The target is a DUF4157 domain-containing protein from Chryseosolibacter.

Target sequence: MLPLKIYTRKRIFNYYTGLSFFIFIWISKLTKDETRLVRHEKIHFLQQVEMLFIFHWLLYAYFYIVSRAKGHGHYVAYRYNPFEIEAYDNEHDVNYLKTRGYFAWAGYVRKYHEFLSRNFEGLPRTRNTIY

Starting nanobody, numbered sequentially along the chain: QVQLQESGGGLVQAGDSLRLSCTTSGSTDGEYGVGWFRQAPGEEREFGASIDPIGYTYYADSVKGRFTISRDNAKNTVYLQMNSLKAEDTAVYYCAAWDVGSGPRESNYDYWGQGTQVTVSS

Predicted complex (target, then binder):
């Protein structure tokens, strides 16, 4: 019965309501839609399984670091990582986990490159948000 | 506290268009994405569309191709252009906001408007 679900009372790292790592998913009790959140994190679990975990972690870090090296902040580097684009774009589809093809995240690499090349200069930056 | 106010609802005929507005006000010390939800009588609130601070849009399948979300940051207003309206689009439409600095979209629809009624007659 994988992945193993762990509930928390607080946001993970003071930011996230969910996290997927290895065979675990963490679900914050602060979430307002647990079913959607569990689906989102299970998408990340499938991404990890098909890439033997370690290759997913390395490639995730690669996409993130490249975005940061281009001058983007955490929000862009996180939210528009191809793995995150897949998860967010499909978290509302109740059938997605049943119909997902292997390496579906690869279909989002074009969107990643589109966002990687954008100039977000001139958008407001908050105290805790860097674009 | 962020406050949201919807406007633009009303009664229209099937096939017509309407444009809803969501204006944010109050203490705005963060950057906000906005989503539109709708709720028909006796049904649960349904996600429709969202736009984040950098302009990425996302649409539910039920409205894709007919609805367009956009924003005017100078006016602190997000628009929902609803075209080719159907009787099944009849609902109360709510805008909601999340602070991207406080968490990802799914965790942060913490601010909600009071809703605006859209009625589509056959």

All structures and binding outcomes here are predicted by computation, not measured.

## Mutant 1: V100I and D110N

Engineered into the starting design, V100I and D110N greatly loosen predicted binding. In the binder's CDR3, V100 rests against target Y75 and makes a backbone hydrogen bond to target Y15, while D110 forms a salt bridge with target K32. The changes add bulk and remove a charge, but the mutant cannot be placed reliably and neither can be blamed alone.

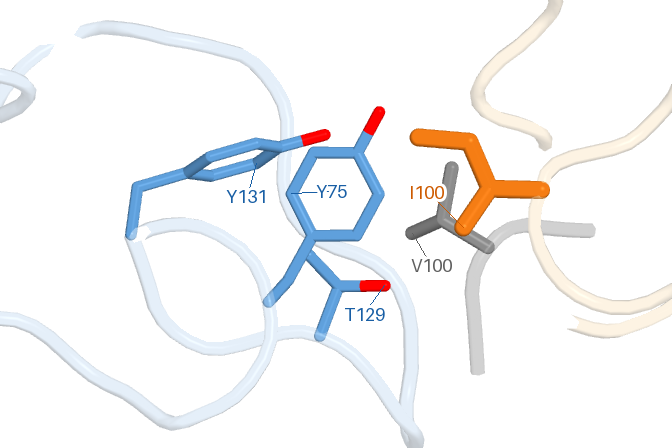
V100I near target Y75, T129 and Y131, with the old side chain gray, the new one orange and target residues blue. Throughout, dashed lines are the polar contacts of just the one model drawn; the text follows the consensus of the predictions, so the two can differ.

## Mutant 2: N108D

Swapped into the starting design, N108D boosts predicted binding. CDR3 residue N108 hydrogen-bonds to target R11. The aspartate instead forms a salt bridge with target R36 and hydrogen-bonds to T31 and the K32 backbone. A short, negative side chain appears to suit this polar, basic patch, and the mutant becomes the baseline, the best design so far.

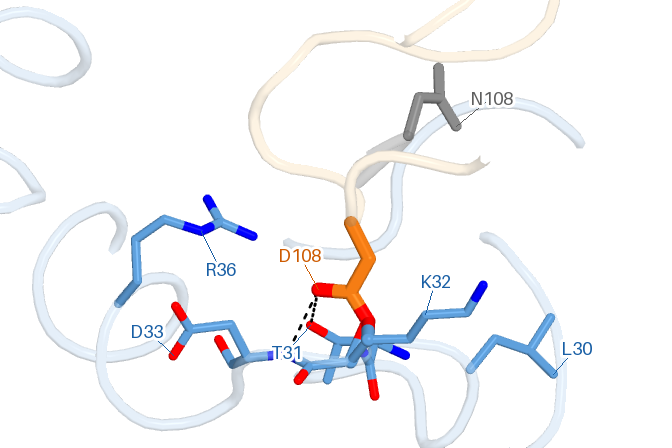
N108D near target T31, K32 and R36, with the old binder laid onto the new pose.

## Mutant 3: P53F and R105K

With P53F and R105K in place, the binder is expected to bind far worse. Its P53, in CDR2, lies against target Y131. Its R105, in CDR3, pairs with target E91 and hydrogen-bonds to the target's Y88 backbone. No dependable pose emerges, so the effects of the bulky ring and the lysine cannot be separated.

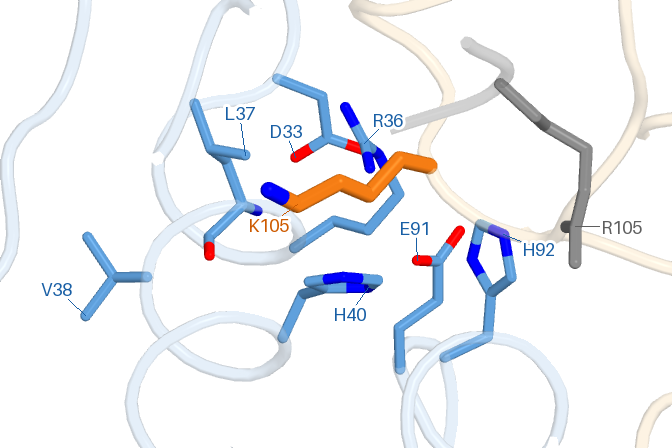
R105K near target R36, E91 and H92, with the mutant laid onto the earlier pose.

## Mutant 4: Y58K

Introduced into the baseline, Y58K tightens predicted binding. CDR2 residue Y58 touches target D89 and H92 and hydrogen-bonds to the D89 backbone. Lysine instead bonds to the target's Y88 backbone and takes over the E91 salt bridge from binder R105, while binder D110 regains its bridge to target K32. These pairings seem to outweigh the nearby positive charge of target R79. Y58K is carried forward.

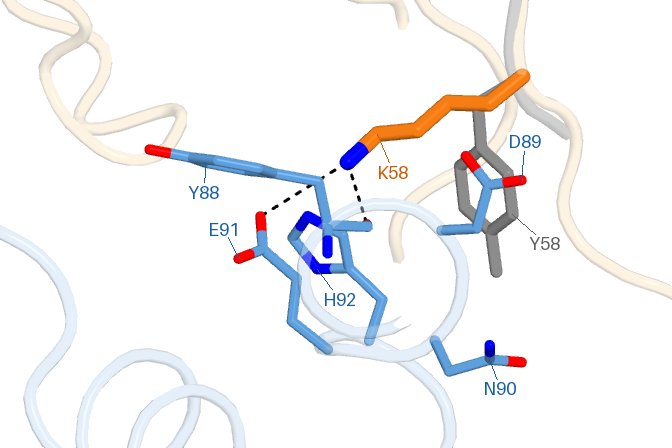
Y58K near target Y88, D89, E91 and H92.

## Mutant 5: Y56F

The Y56F change impairs predicted binding. In CDR2, Y56 nestles among target Y80, D89, K111 and F115, hydrogen-bonding to D89. Phenylalanine keeps these neighbours and also touches target R79, but lacks the hydroxyl. The lost hydrogen bond is the likely cost, and tyrosine stays.

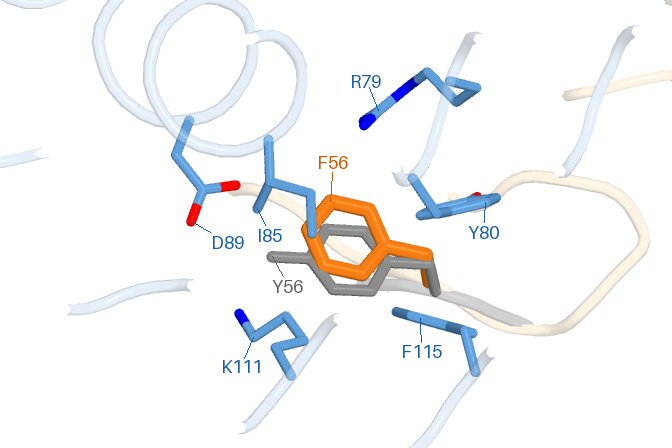
Y56F among target Y80, D89, K111 and F115.

## Mutant 6: E106K

With E106K in place, the binder plausibly binds worse in the prediction. CDR3 residue E106 leans on target Y88. Lysine reaches target L37 and H40, forming a salt bridge with E41 and a hydrogen bond to Y78. These contacts look favorable and do not explain the decline, although binder D110 loses its bridge to target K32. The baseline stands.

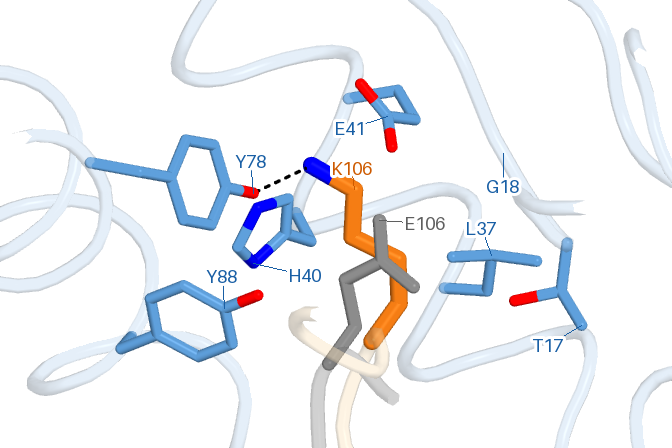
E106K near target L37, H40, E41, Y78 and Y88.

## Mutant 7: S107V

Engineered into the baseline, S107V loosens modelled binding. CDR3 residue S107 hydrogen-bonds to target E91. Valine touches target Y88 and bonds to R36 through its backbone, but its side chain offers nothing to the charged groups nearby. That mismatch may matter, as may the renewed loss of binder D110's salt bridge. The change is dropped.

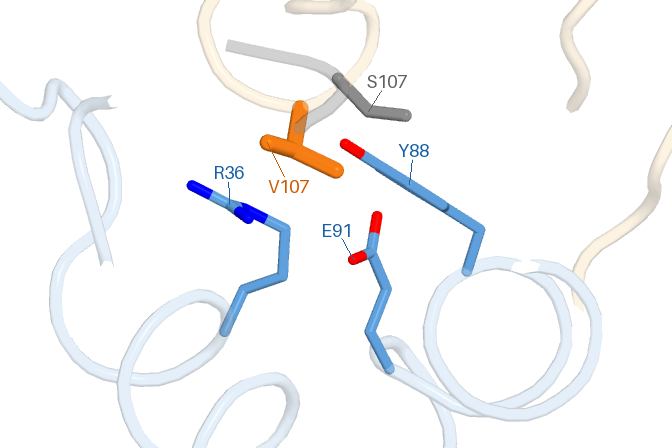
S107V near target R36, Y88 and E91.

## Mutant 8: D52L

Swapped into the baseline, D52L impairs predicted binding. The carboxylate of CDR2 residue D52 accepts hydrogen bonds from target Y75 and Y80. Leucine merely rests against target R79 and Y80, probably leaving the tyrosine hydroxyls poorly satisfied. A new backbone bond from binder S102 to target R11 does not compensate, and aspartate stays.

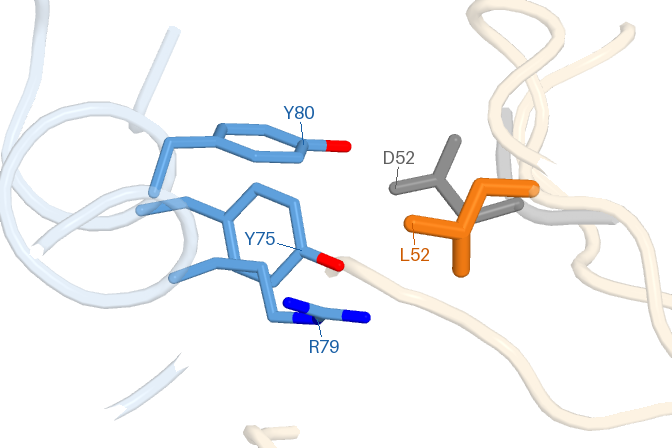
D52L near target Y75, R79 and Y80.

## Mutant 9: Y56I

With Y56I in place, the binder is expected to bind worse. Isoleucine still touches target Y80 and F115 but gives up tyrosine's contacts with D89 and K111. Binder I54 also loses its hold on target F115 and R118. As with phenylalanine, a purely hydrophobic side chain seems insufficient here, so Y56 remains.

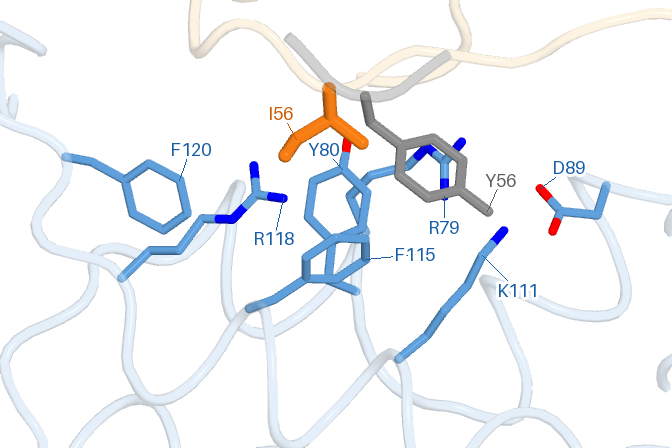
Y56I near target Y80, D89, K111 and F115.

## Mutant 10: D108G and D110E

Together, D108G and D110E loosen predicted binding. Binder D108 bonds to target T17, T31, K32 and R36, whereas glycine only grazes K32. Binder E110 keeps its charge but finds no lasting partner in place of the K32 salt bridge. Either loss could be responsible, and both aspartates are retained.

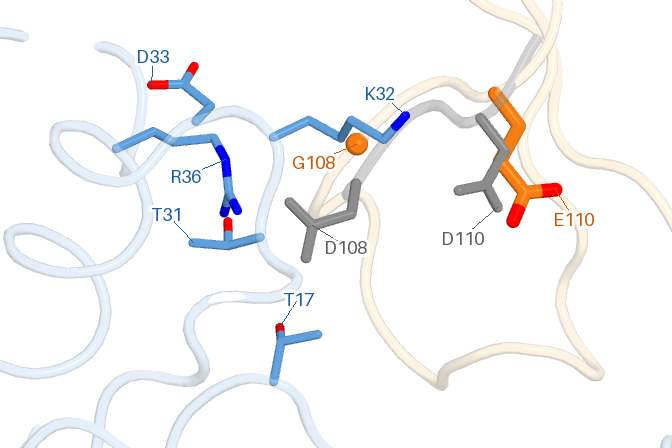
D108G and D110E near target T17, T31, K32 and R36.

## Mutant 11: E106K and S107E

Swapped in together, E106K and S107E boost predicted binding. Binder residue 107 trades its hydrogen bond to target E91 for a salt bridge with R79 and contact with Y88, despite lying near E91's like charge. Binder residue 106 leaves target Y88 and has no persistent partner in this model. E106K alone is unfavorable, so the gain probably involves the glutamate, but S107E is never tested alone. Both changes join the baseline.

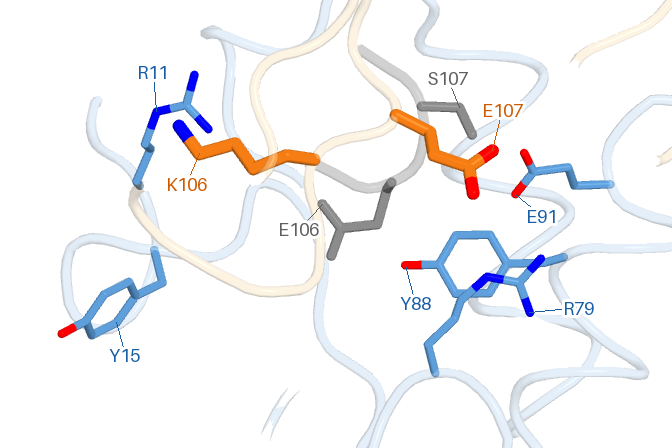
E106K and S107E near target R79, Y88 and E91, with the old binder laid onto the new pose.

## Mutant 12: D52W and R105T

With D52W and R105T in place, the binder plausibly binds far worse in the prediction. Tryptophan lies against target Y75, R79 and Y88 but, like leucine, forfeits aspartate's hydrogen bonds. Binder R105 rests on target Y16, whereas threonine only brushes R11 and Y15. Binder E107 also loses target R79 and Y88. The result fits a need for D52, though the share of each change is unknown. Neither is kept.

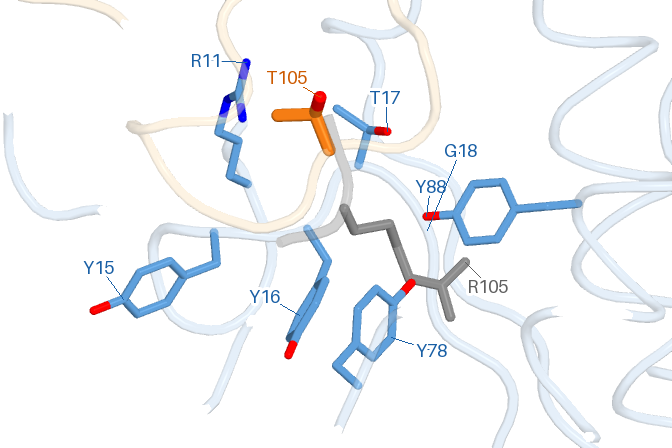
R105T near target R11, Y15 and Y16.

## Mutant 13: P104V

Engineered into the baseline, P104V greatly loosens predicted binding. CDR3 residue P104 sits against the rings of target Y16 and Y78, and the valine mutant has no trustworthy pose. Since valine is also small and nonpolar, proline's ring shape or its restraint of the loop may be what matters. Proline stays.

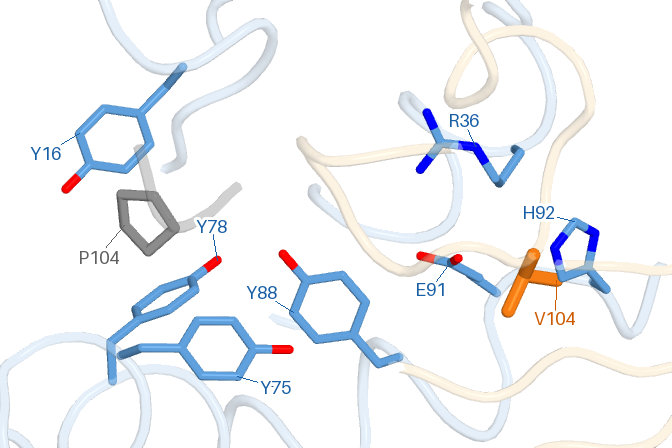
P104V near target Y16 and Y78, with the mutant laid onto the earlier pose.

## Mutant 14: K106Q

The K106Q change leaves predicted binding about the same. Where binder K106 has no stable contact, glutamine makes a backbone hydrogen bond to target Y88. Binder D99 gains a salt bridge with target R127, while binder E107 loses its bridge to R79. These shifts may offset one another, and the baseline keeps lysine.

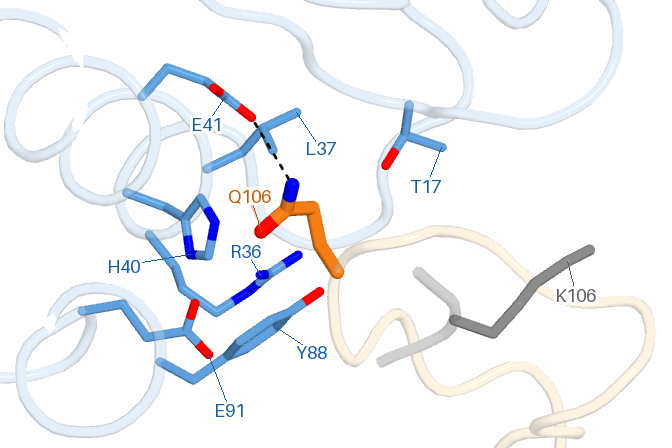
K106Q near target R36, Y88 and E91, with the old binder laid onto the new pose.

## Mutant 15: R105G

With R105G in place, the binder is expected to bind better. Binder R105, no longer paired with target E91, only leans on target Y16, and glycine just skims Y15 and Y16. These contacts do not explain the gain. Removing the side chain may let the loop settle more comfortably, a freedom lysine and threonine would not offer. R105G joins the baseline.

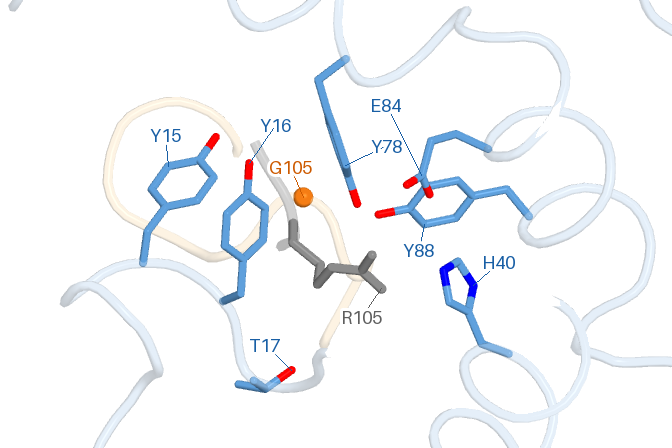
R105G near target Y15, Y16 and Y78.

## Mutant 16: Y109W

Introduced into the baseline, Y109W loosens predicted binding. At this CDR3 position, tyrosine and tryptophan alike make only glancing contact with target K32. Neighbouring binder D108 loses its packing against K32, suggesting that the larger ring disturbs the loop. Tyrosine is retained.

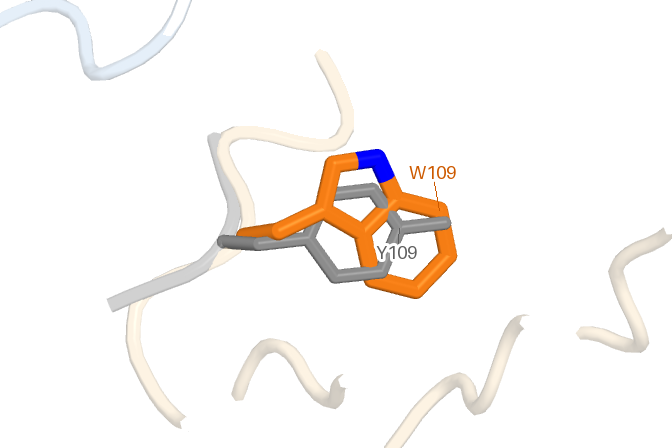
Y109W, with no target residue close enough to be drawn.

## What the predictions favor

The best design is mutant 15, carrying Y58K, R105G, E106K, S107E and N108D. It has a confidently modelled interface and is predicted to bind far better than the starting nanobody.

Final sequence: QVQLQESGGGLVQAGDSLRLSCTTSGSTDGEYGVGWFRQAPGEEREFGASIDPIGYTKYADSVKGRFTISRDNAKNTVYLQMNSLKAEDTAVYYCAAWDVGSGPGKEDYDYWGQGTQVTVSS

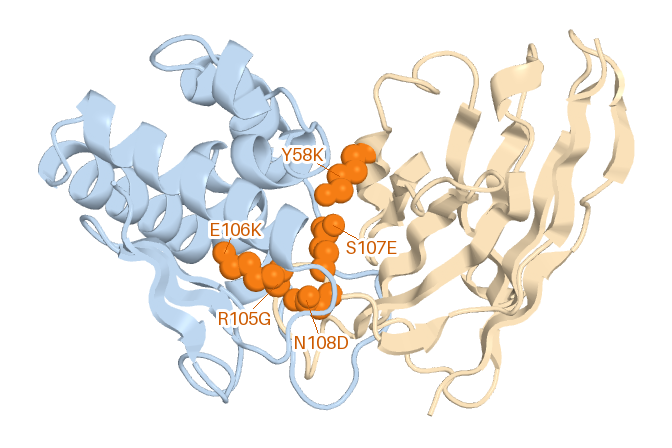
The whole final complex, with the target pale blue, the binder pale orange and side chains that differ from the start as orange spheres.

In CDR2, the predictions favor aspartate at 52 to bond with target Y75 and Y80, tyrosine at 56 to combine ring packing with a hydrogen bond to target D89, and lysine at 58 to pair with target E91. Binder I54, never varied, supplies hydrophobic contact with target Y80, F115, F120, L123 and Y131.

In CDR3, they favor proline at 104 against target Y16, glycine at 105, and acidic residues facing the target's basic ones: binder E107 with R79, D108 with R36 and D110 with K32. The case for binder residues 107 and 110 rests on paired changes. Binder K106 reaches target H40, E41 and Y78 in the final model, but it is unfavorable without E107, and glutamine does about as well in the background tested.

The changes to avoid are nonpolar replacements at binder positions 52, 56 and 107, loss of proline at 104 and a larger ring at 109. Overall, the predictions favor keeping the hydrogen bonds and matching the target's charges over adding hydrophobic bulk.